The target is a bacterial BON domain-containing protein, or possibly one domain of it: MTTYPCCYEVRLDGRLDERWAGWFDGMTVTTDGDGTTTLRGPLVDQAALHGLLRRVHDLGLALVSVTRLDPGH

The starting antibody Fv, with heavy (H:) and light (L:) chains each numbered sequentially, is: VH: EVQLVESGGGLVQPGGSLKLSCAASGFTISSYQMNWVRQAPGKGLEWVARINFDKLFGDTYYADSVKDRFTISRDDSKNTAYLQMNNLKTEDTAVYYCARERGYYPFSIDYWGQGTLVTVSS VL: QTVVTQEPSLTVSPGGTVTLTCGSSTGVGTNGQQANWVQQKPGQAPRGLIGSTDIRLSGTPARFSGSLLGGKAALTLSGVQPEDEAEYYCLLAVPPTFVFGGGTKLTVL

The two are predicted to dock like this:
Amino acid sequence: MTTYPCCYEVRLDGRLDERWAGWFDGMTVTTDGDGTTTLRGPLVDQAALHGLLRRVHDLGLALVSVTRLDPGH
Amino acid sequence: EVQLVESGGGLVQPGGSLKLSCAASGFTISSYQMNWVRQAPGKGLEWVARINFDKLFGDTYYADSVKDRFTISRDDSKNTAYLQMNNLKTEDTAVYYCARERGYYPFSIDYWGQGTLVTVSS
Amino acid sequence: QTVVTQEPSLTVSPGGTVTLTCGSSTGVGTNGQQANWVQQKPGQAPRGLIGSTDIRLSGTPARFSGSLLGGKAALTLSGVQPEDEAEYYCLLAVPPTFVFGGGTKLTVL
Repeated sequence: MTTYPCCYEVRLDGRLDERWAGWFDGMTVTTDGDGTTTLRGPLVDQAALHGLLRRVHDLGLALVSVTRLDPGH
Repeated sequence: EVQLVESGGGLVQPGGSLKLSCAASGFTISSYQMNWVRQAPGKGLEWVARINFDKLFGDTYYADSVKDRFTISRDDSKNTAYLQMNNLKTEDTAVYYCARERGYYPFSIDYWGQGTLVTVSS
Repeated sequence: QTVVTQEPSLTVSPGGTVTLTCGSSTGVGTNGQQANWVQQKPGQAPRGLIGSTDIRLSGTPARFSGSLLGGKAALTLSGVQPEDEAEYYCLLAVPPTFVFGGGTKLTVL
């Protein structure tokens, strides 16, 4: 059990480049070769996760997956 | 062939109501954000409303000039978007266009209809 | 209260090159504020040319290109044709909404 918030990986069906990084406050934005986008980074609580999902929704891109990743020490 | 055909425009008195339709063909609207844009005679384009494809949240968005008077909606089974306009004012007189957002690049409008004229006059 | 600013009018000779700009009080290319370029000829419906600042939409001639230039969106027409005479609107995303600029009248003389 770590003392830090869990990392999340969110996959979207659509293309976002690095110009969108500021929209996702603290998440790393990577465009994959298959036309999908991966957001990765820490979210401090459930409210932060819901805020991220709302920002994804507001873009109108299809959500492919949300995966909680356990950070190492 | 992607097409958007607006209908339902006409002459209406101030305070009245109209409902516009945007019938889509050549694609299914269920995966696309849809927008209404208007142009008053001799004026520029003005964005009016946007509806998200994702019904789980049901989000709609409006320009301040029409908020609380206009309602954008969609019926995916009829492949049609709508704009309900209530409490119409003379400044709402315009050609109303339906427009599609390209699904792969957010906020990218690729196809437009030919428009329907709404005249609000005594 | 995003304000989108475009040149009111520009003139270019046939075969020439012209660049239209789109500035924003809240920025362009940041915070999801990507530009669309929309062409409208007199008496006609609008036509999308460029989305996401630099993506040429289907049917847009290659002489049109979009870019980010000095913190503004730019539409560059190279090898301008007489049929390019039109009004050009910048439509800026201000997610989850949009704001239009006032439009640029392009005259081809």

All structures and binding outcomes described here are computed predictions, not measurements.

How does the starting design fare with H:N52E and H:Y104T? It ranks worse, so the start remains the running best. Originally, H:N52 hydrogen bonds to the backbone of target H57, while H:Y104 lies against target G14, R15 and G35 and forms a backbone hydrogen bond with R15. The variant cannot be placed reliably on the target, so its contacts offer no explanation.

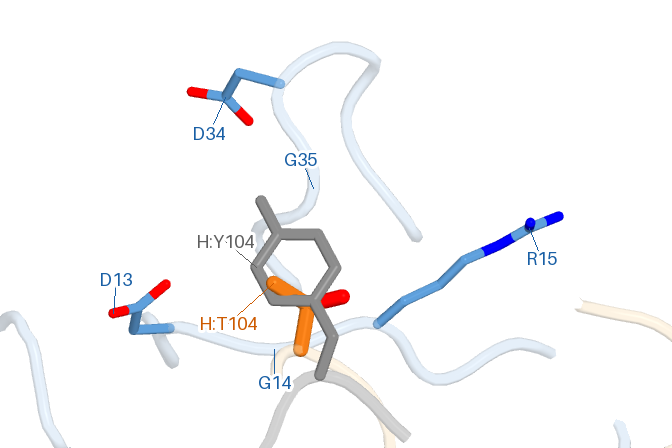
H:Y104T is shown near target G14, R15 and G35, with the old side chain in gray, the new one in orange and target residues in blue. In every panel, a dashed line is a polar contact in that particular model; the text follows the consensus of the predictions, so the two can differ.

What does H:F107M do on its own? The design ranks far better and becomes the running best. The phenylalanine in CDR-H3 touches target W20 and L59, whereas methionine keeps only L59. Elsewhere, H:F57 gains contact with target L53 and R54, and L:P95 with target L59. A flexible hydrophobic chain may fit here more easily than a rigid ring, letting neighboring loops settle against the target helix.

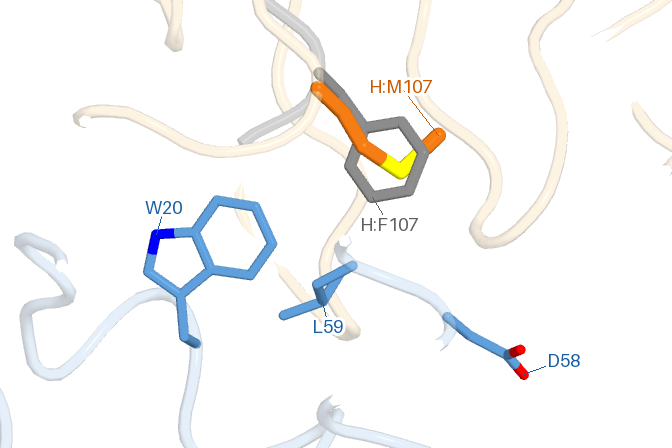
H:F107M sits beside target W20, D58 and L59.

With H:M107 carried forward, what follows from H:Y105W and L:T53D? Predicted affinity falls. Tryptophan rests on target R15 just as tyrosine does. In CDR-L2, L:D53 forms a salt bridge with target R19, but that arginine loses both its bridge to L:D54 and its hydrogen bond to the L:S52 backbone. The added acid may compete with an existing arrangement instead of reinforcing it.

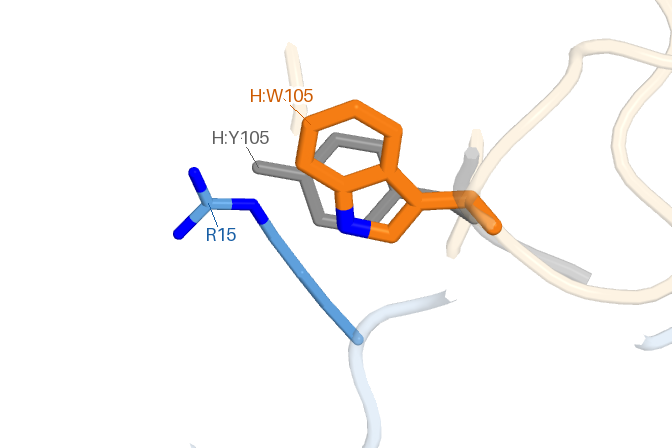
H:Y105W appears with target R15.

How do L:N31W and L:D54Q compare with the running best? The pair underperforms in silico. Despite its size, L:W31 only grazes target G22 and W23, as the asparagine does. Neutral L:Q54 gives up the salt bridge to target R19, a plausible cause, although neither swap is tested alone.

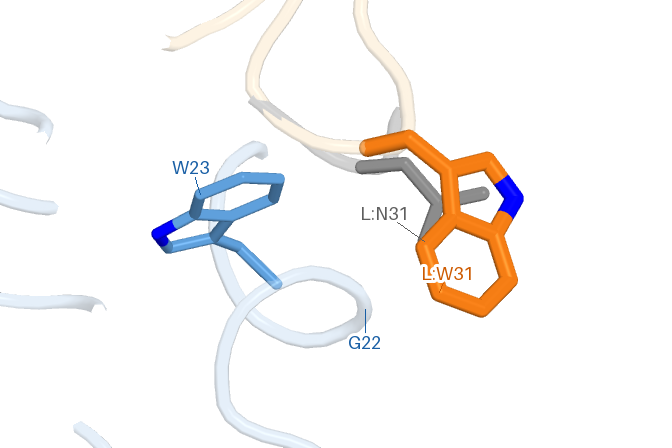
L:N31W is drawn next to target G22 and W23.

What happens with H:G58L and L:T53V? Together they are predicted to diminish binding. The backbone of H:G58 in CDR-H2 hydrogen bonds to target H57, while leucine finds no lasting contact. L:V53 stays at the fringe of target R19, like the threonine, but the L:S52 backbone bond to that arginine disappears. The design seems to shed polar contacts without gaining hydrophobic ones.

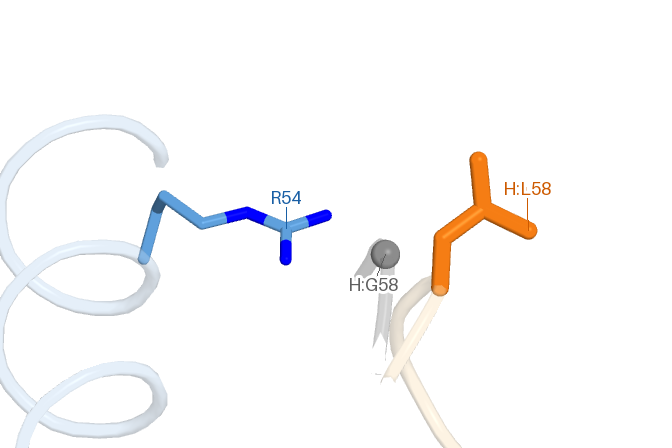
H:G58L is shown with target R54.

Suppose the swaps are L:T30K and L:P95E: what is the result? The design ranks far worse. L:T30 has no stable partner, but L:P95 in CDR-L3 nestles against target W23 and L59. Putting a charge on that hydrophobic patch and removing proline's rigidity could both be costly, though the variant's modelled placement is too uncertain to confirm this.

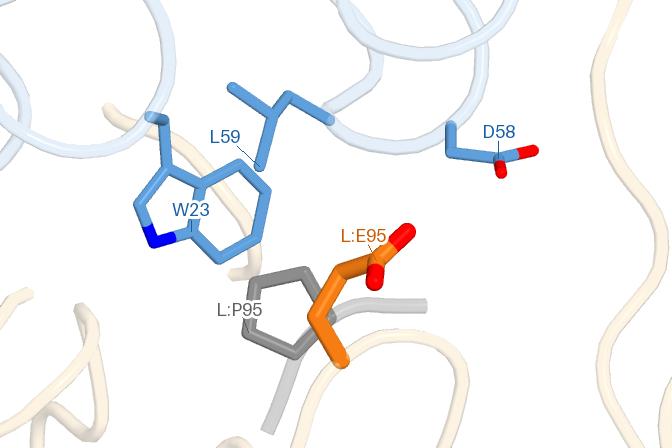
L:P95E appears among target W23, D58 and L59.

What comes of L:G29R and L:T30L, neighbors in CDR-L1? The combination is computed to be unfavorable. L:R29 loses the glycine's faint contact with target R19, while L:L30 now leans on that residue and L:P95 reaches target W20. However, H:F57 leaves target L53 and R54, and H:G58 loses its bond to target H57. The light-chain gains may come at the heavy chain's expense.

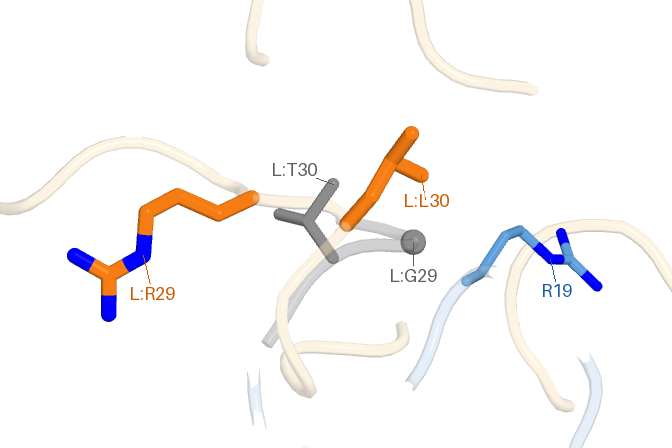
L:T30L and L:G29R are drawn with target R19.

Where do L:Q34A and L:A93S leave the ranking? It is about unchanged, and the swaps are not kept. L:Q34 lies against target R19 and W20, and alanine retains only W20. L:S93 brushes W20, where the original alanine has no regular contact. The long glutamine side chain appears dispensable, unless the serine compensates.

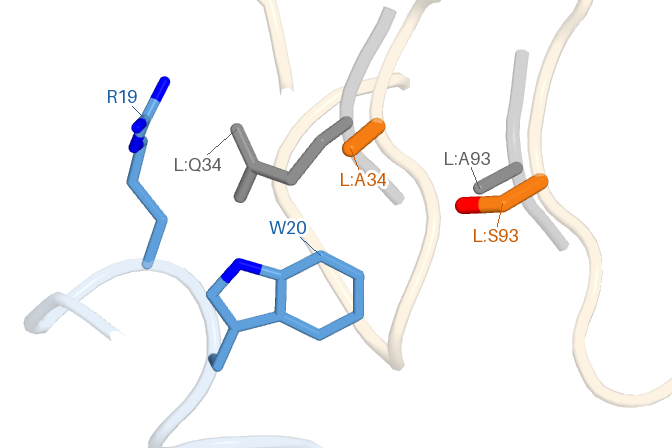
L:Q34A and L:A93S sit near target R19 and W20.

What is the effect of two leucines, H:F57L and L:P96L? Predicted affinity falls sharply. The H:F57 ring spans target L53, R54 and H57, but leucine reaches only H57. L:L96 adds target W23 and L59 to the proline's contact with D58, yet H:Q33, H:G58 and H:M107 all lose contacts. H:D59 gains a salt bridge to target R54 while approaching the like charge of target D58. This suggests a broadly disturbed fit, attributable to neither swap alone.

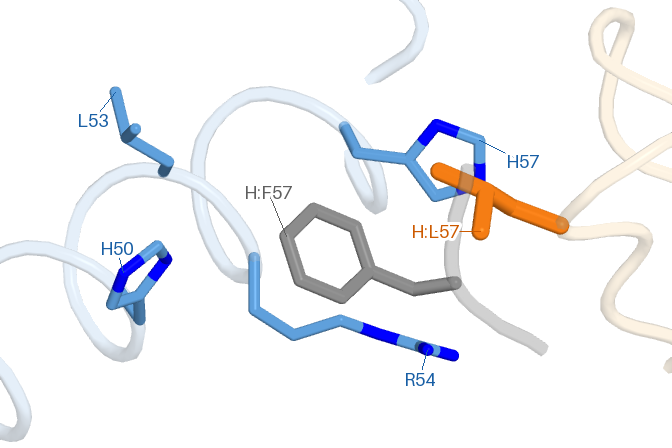
H:F57L is shown against target H50, L53, R54 and H57.

How does a design with H:N52H and L:G32M rank? It comes out roughly level with the running best, which stays in place. Histidine reproduces the asparagine's hydrogen bonds and packing with target H57, which may explain the tolerance. L:M32 loses the glycine's glancing contact with target W20 and W23. H:F57 and H:G58 also lose contacts, at no evident net cost.

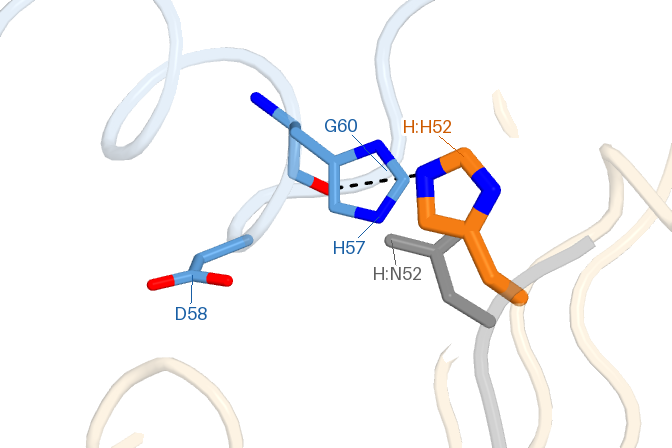
H:N52H appears beside target H57, D58 and G60.

What about H:P106M with L:G32T? This design underperforms in silico by a wide margin. H:P106 in CDR-H3 sits in a hydrophobic cluster of target L16, W20, L59 and L61, while L:G32 skims target W20 and W23. No trustworthy pose emerges for the variant. Proline may both fill the cluster and shape its loop, but the threonine could share the blame.

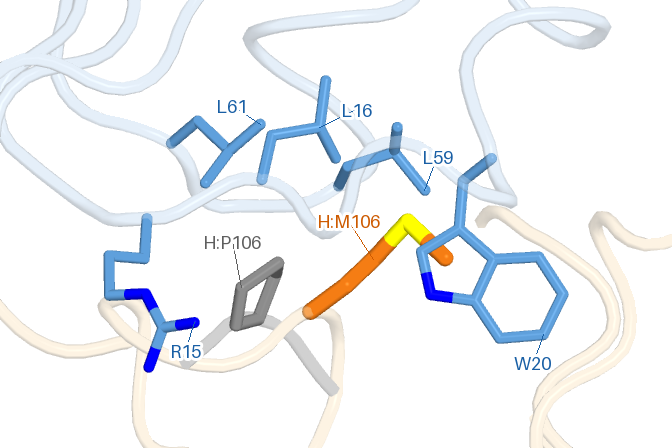
H:P106M is drawn among target L16, W20, L59 and L61.

How does the running best respond to H:D54N and H:G103K? Predicted affinity rises, and both swaps are carried forward. H:N54 trades the aspartate's hydrogen bond to target H57 for light contact with H57 and L61. H:K103 grazes target L61, where glycine grazes D13 as well. H:L56 now meets target H57 and H:Y61 packs against target D58, while H:F57 leaves the helix. Both swaps make the binder more positive, which might suit target D13 and D58, but the contacts do not clearly explain the gain.

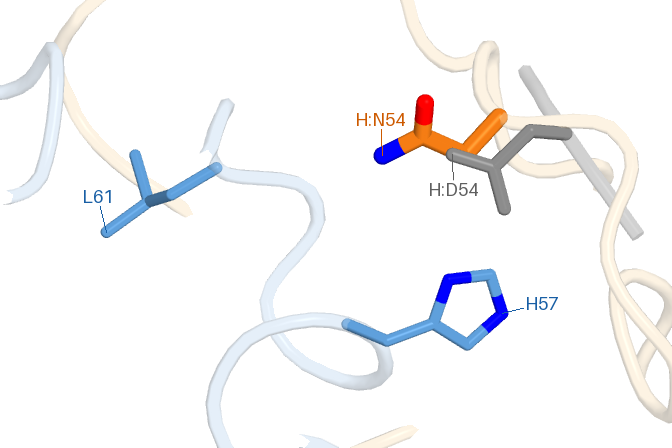
H:D54N is shown with target H57 and L61.

What does the single swap L:G32W do to this new running best? It ranks worse. Where glycine hardly reaches the target, tryptophan covers target W20, G22 and W23 and makes a backbone hydrogen bond with R19. H:M107 and L:P95 gain packing too, but H:Q33 loses its hydrogen bond to target G60 and H:L56 leaves target H57. The bulky ring may shift the heavy chain, so extra local contact need not improve the whole.

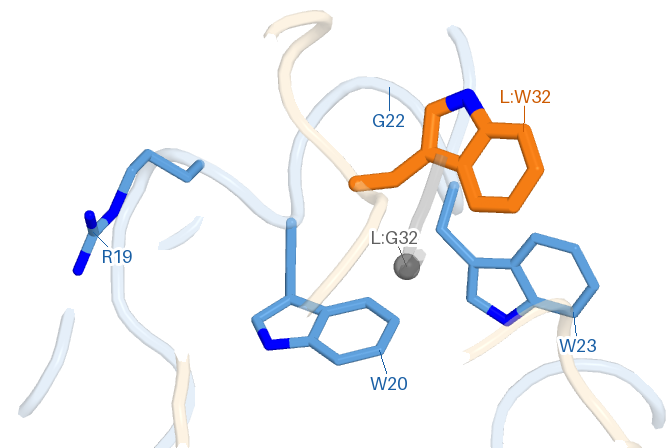
L:G32W lies near target R19, W20, G22 and W23.

How do H:Q33M and H:M107D fare together? They are computed to be unfavorable. In CDR-H1, H:M33 still touches target G60 but cannot hydrogen bond to its backbone. H:D107 replaces a hydrophobic side chain near target L59 with an acid close to both L59 and D58, probably a poor match. H:F57 regains the helix, but H:R50 loses its bond to the target L59 backbone, and H:F53 and H:L56 lose packing.

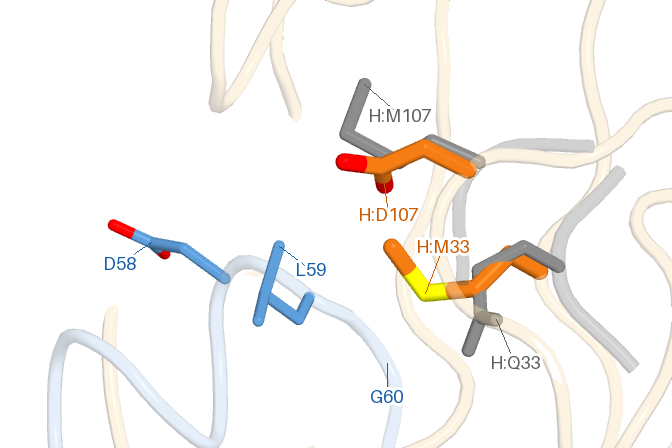
H:Q33M and H:M107D appear with target D58, L59 and G60.

What results from H:D59H and L:D54Y? The pair is predicted to diminish binding greatly. H:H59 presses more closely on target H57 than the aspartate does, and CDR-H2 rearranges: H:N52 stops packing on H57, and H:L56 takes over target G60 and L61 from H:F53. L:Y54 touches target R19 but cannot supply the salt bridge. Either the lost charge pair or the rearrangement could be responsible.

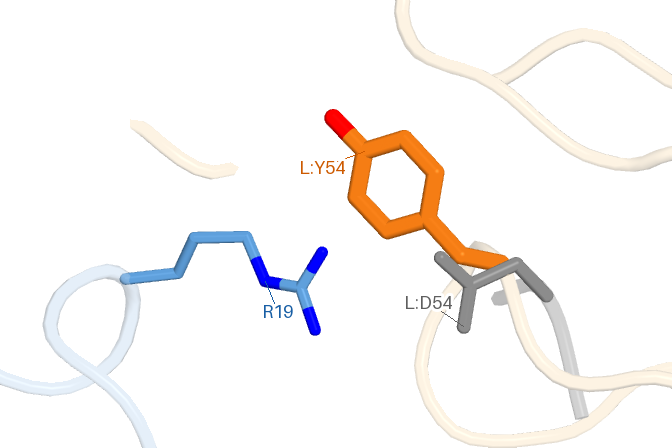
L:D54Y is drawn beside target R19.

Where does a design with H:Q33V and H:G58D land? It outperforms the running best in silico and replaces it. Valine keeps the contact with target G60 without glutamine's hydrogen bond. H:D58 retains the glycine's backbone bond to target H57, unlike the earlier leucine, though not the one to R54. H:F57 returns to target L53, R54 and H57, while H:F53 leaves target L61 and H:L56 leaves target H57. The restored ring packing may help, but it also occurs in the lower-ranked design with H:Q33M and H:M107D, so it is not sufficient alone.

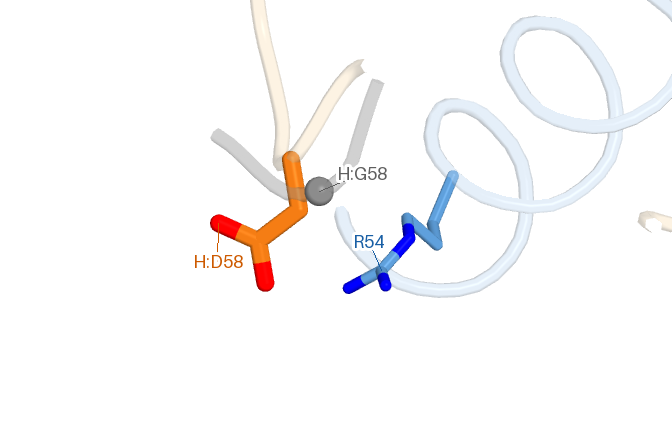
H:G58D is shown near target R54.

With those two swaps kept, what does H:P106Q do? Predicted affinity falls. Glutamine holds on to target L59 and L61 but loses the proline's contacts with L16 and W20, and H:Y104 leaves target D13. A new salt bridge from H:K103 to D13 and a hydrogen bond from H:Y61 to target H57 do not make up the difference. This isolated swap suggests that the cluster prefers a compact, rigid, nonpolar residue.

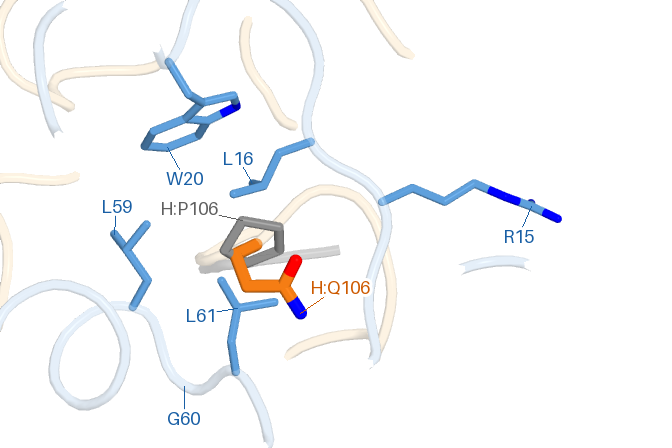
H:P106Q sits among target L16, W20, L59 and L61.

The best design overall carries H:Q33V, H:D54N, H:G58D, H:G103K and H:F107M. It ranks far better than the start, and its interface is predicted with confidence.

Its sequence is: VH: EVQLVESGGGLVQPGGSLKLSCAASGFTISSYVMNWVRQAPGKGLEWVARINFNKLFDDTYYADSVKDRFTISRDDSKNTAYLQMNNLKTEDTAVYYCARERKYYPMSIDYWGQGTLVTVSS VL: QTVVTQEPSLTVSPGGTVTLTCGSSTGVGTNGQQANWVQQKPGQAPRGLIGSTDIRLSGTPARFSGSLLGGKAALTLSGVQPEDEAEYYCLLAVPPTFVFGGGTKLTVL

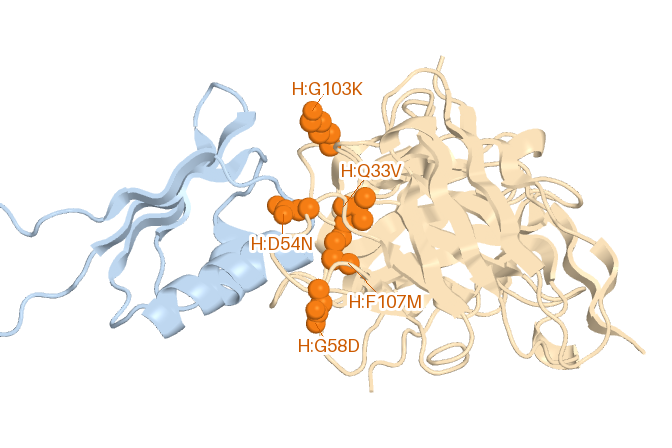
The whole final complex shows the target in pale blue and the binder in pale orange, with side chains that differ from the start as orange spheres.

Against this target, the predictions favor modestly sized nonpolar residues over the patch formed by target L16, W20, W23, L59 and L61: prolines at H:106 and L:95, and methionine in preference to phenylalanine at H:107. Beside them, aromatic H:Y104 and H:Y105 cover the stretch from target D13 to R15. Target R19 is best served by an acid at L:54, since every design that loses that salt bridge ranks worse, although always with a second swap present.

Along target L53 to A62, the favored design combines aromatic packing from H:F53 and H:F57 with hydrogen bonds from H:R50, H:N52, H:Y61 and the H:D58 backbone. Histidine appears tolerated at H:52, and valine suffices at H:33. The predictions argue against tryptophan at L:32 and replacing H:P106. Less directly, through paired swaps, they also disfavor acids facing the hydrophobic patch, a competing acid at L:53, and added bulk that gains local contact while unsettling the other loops.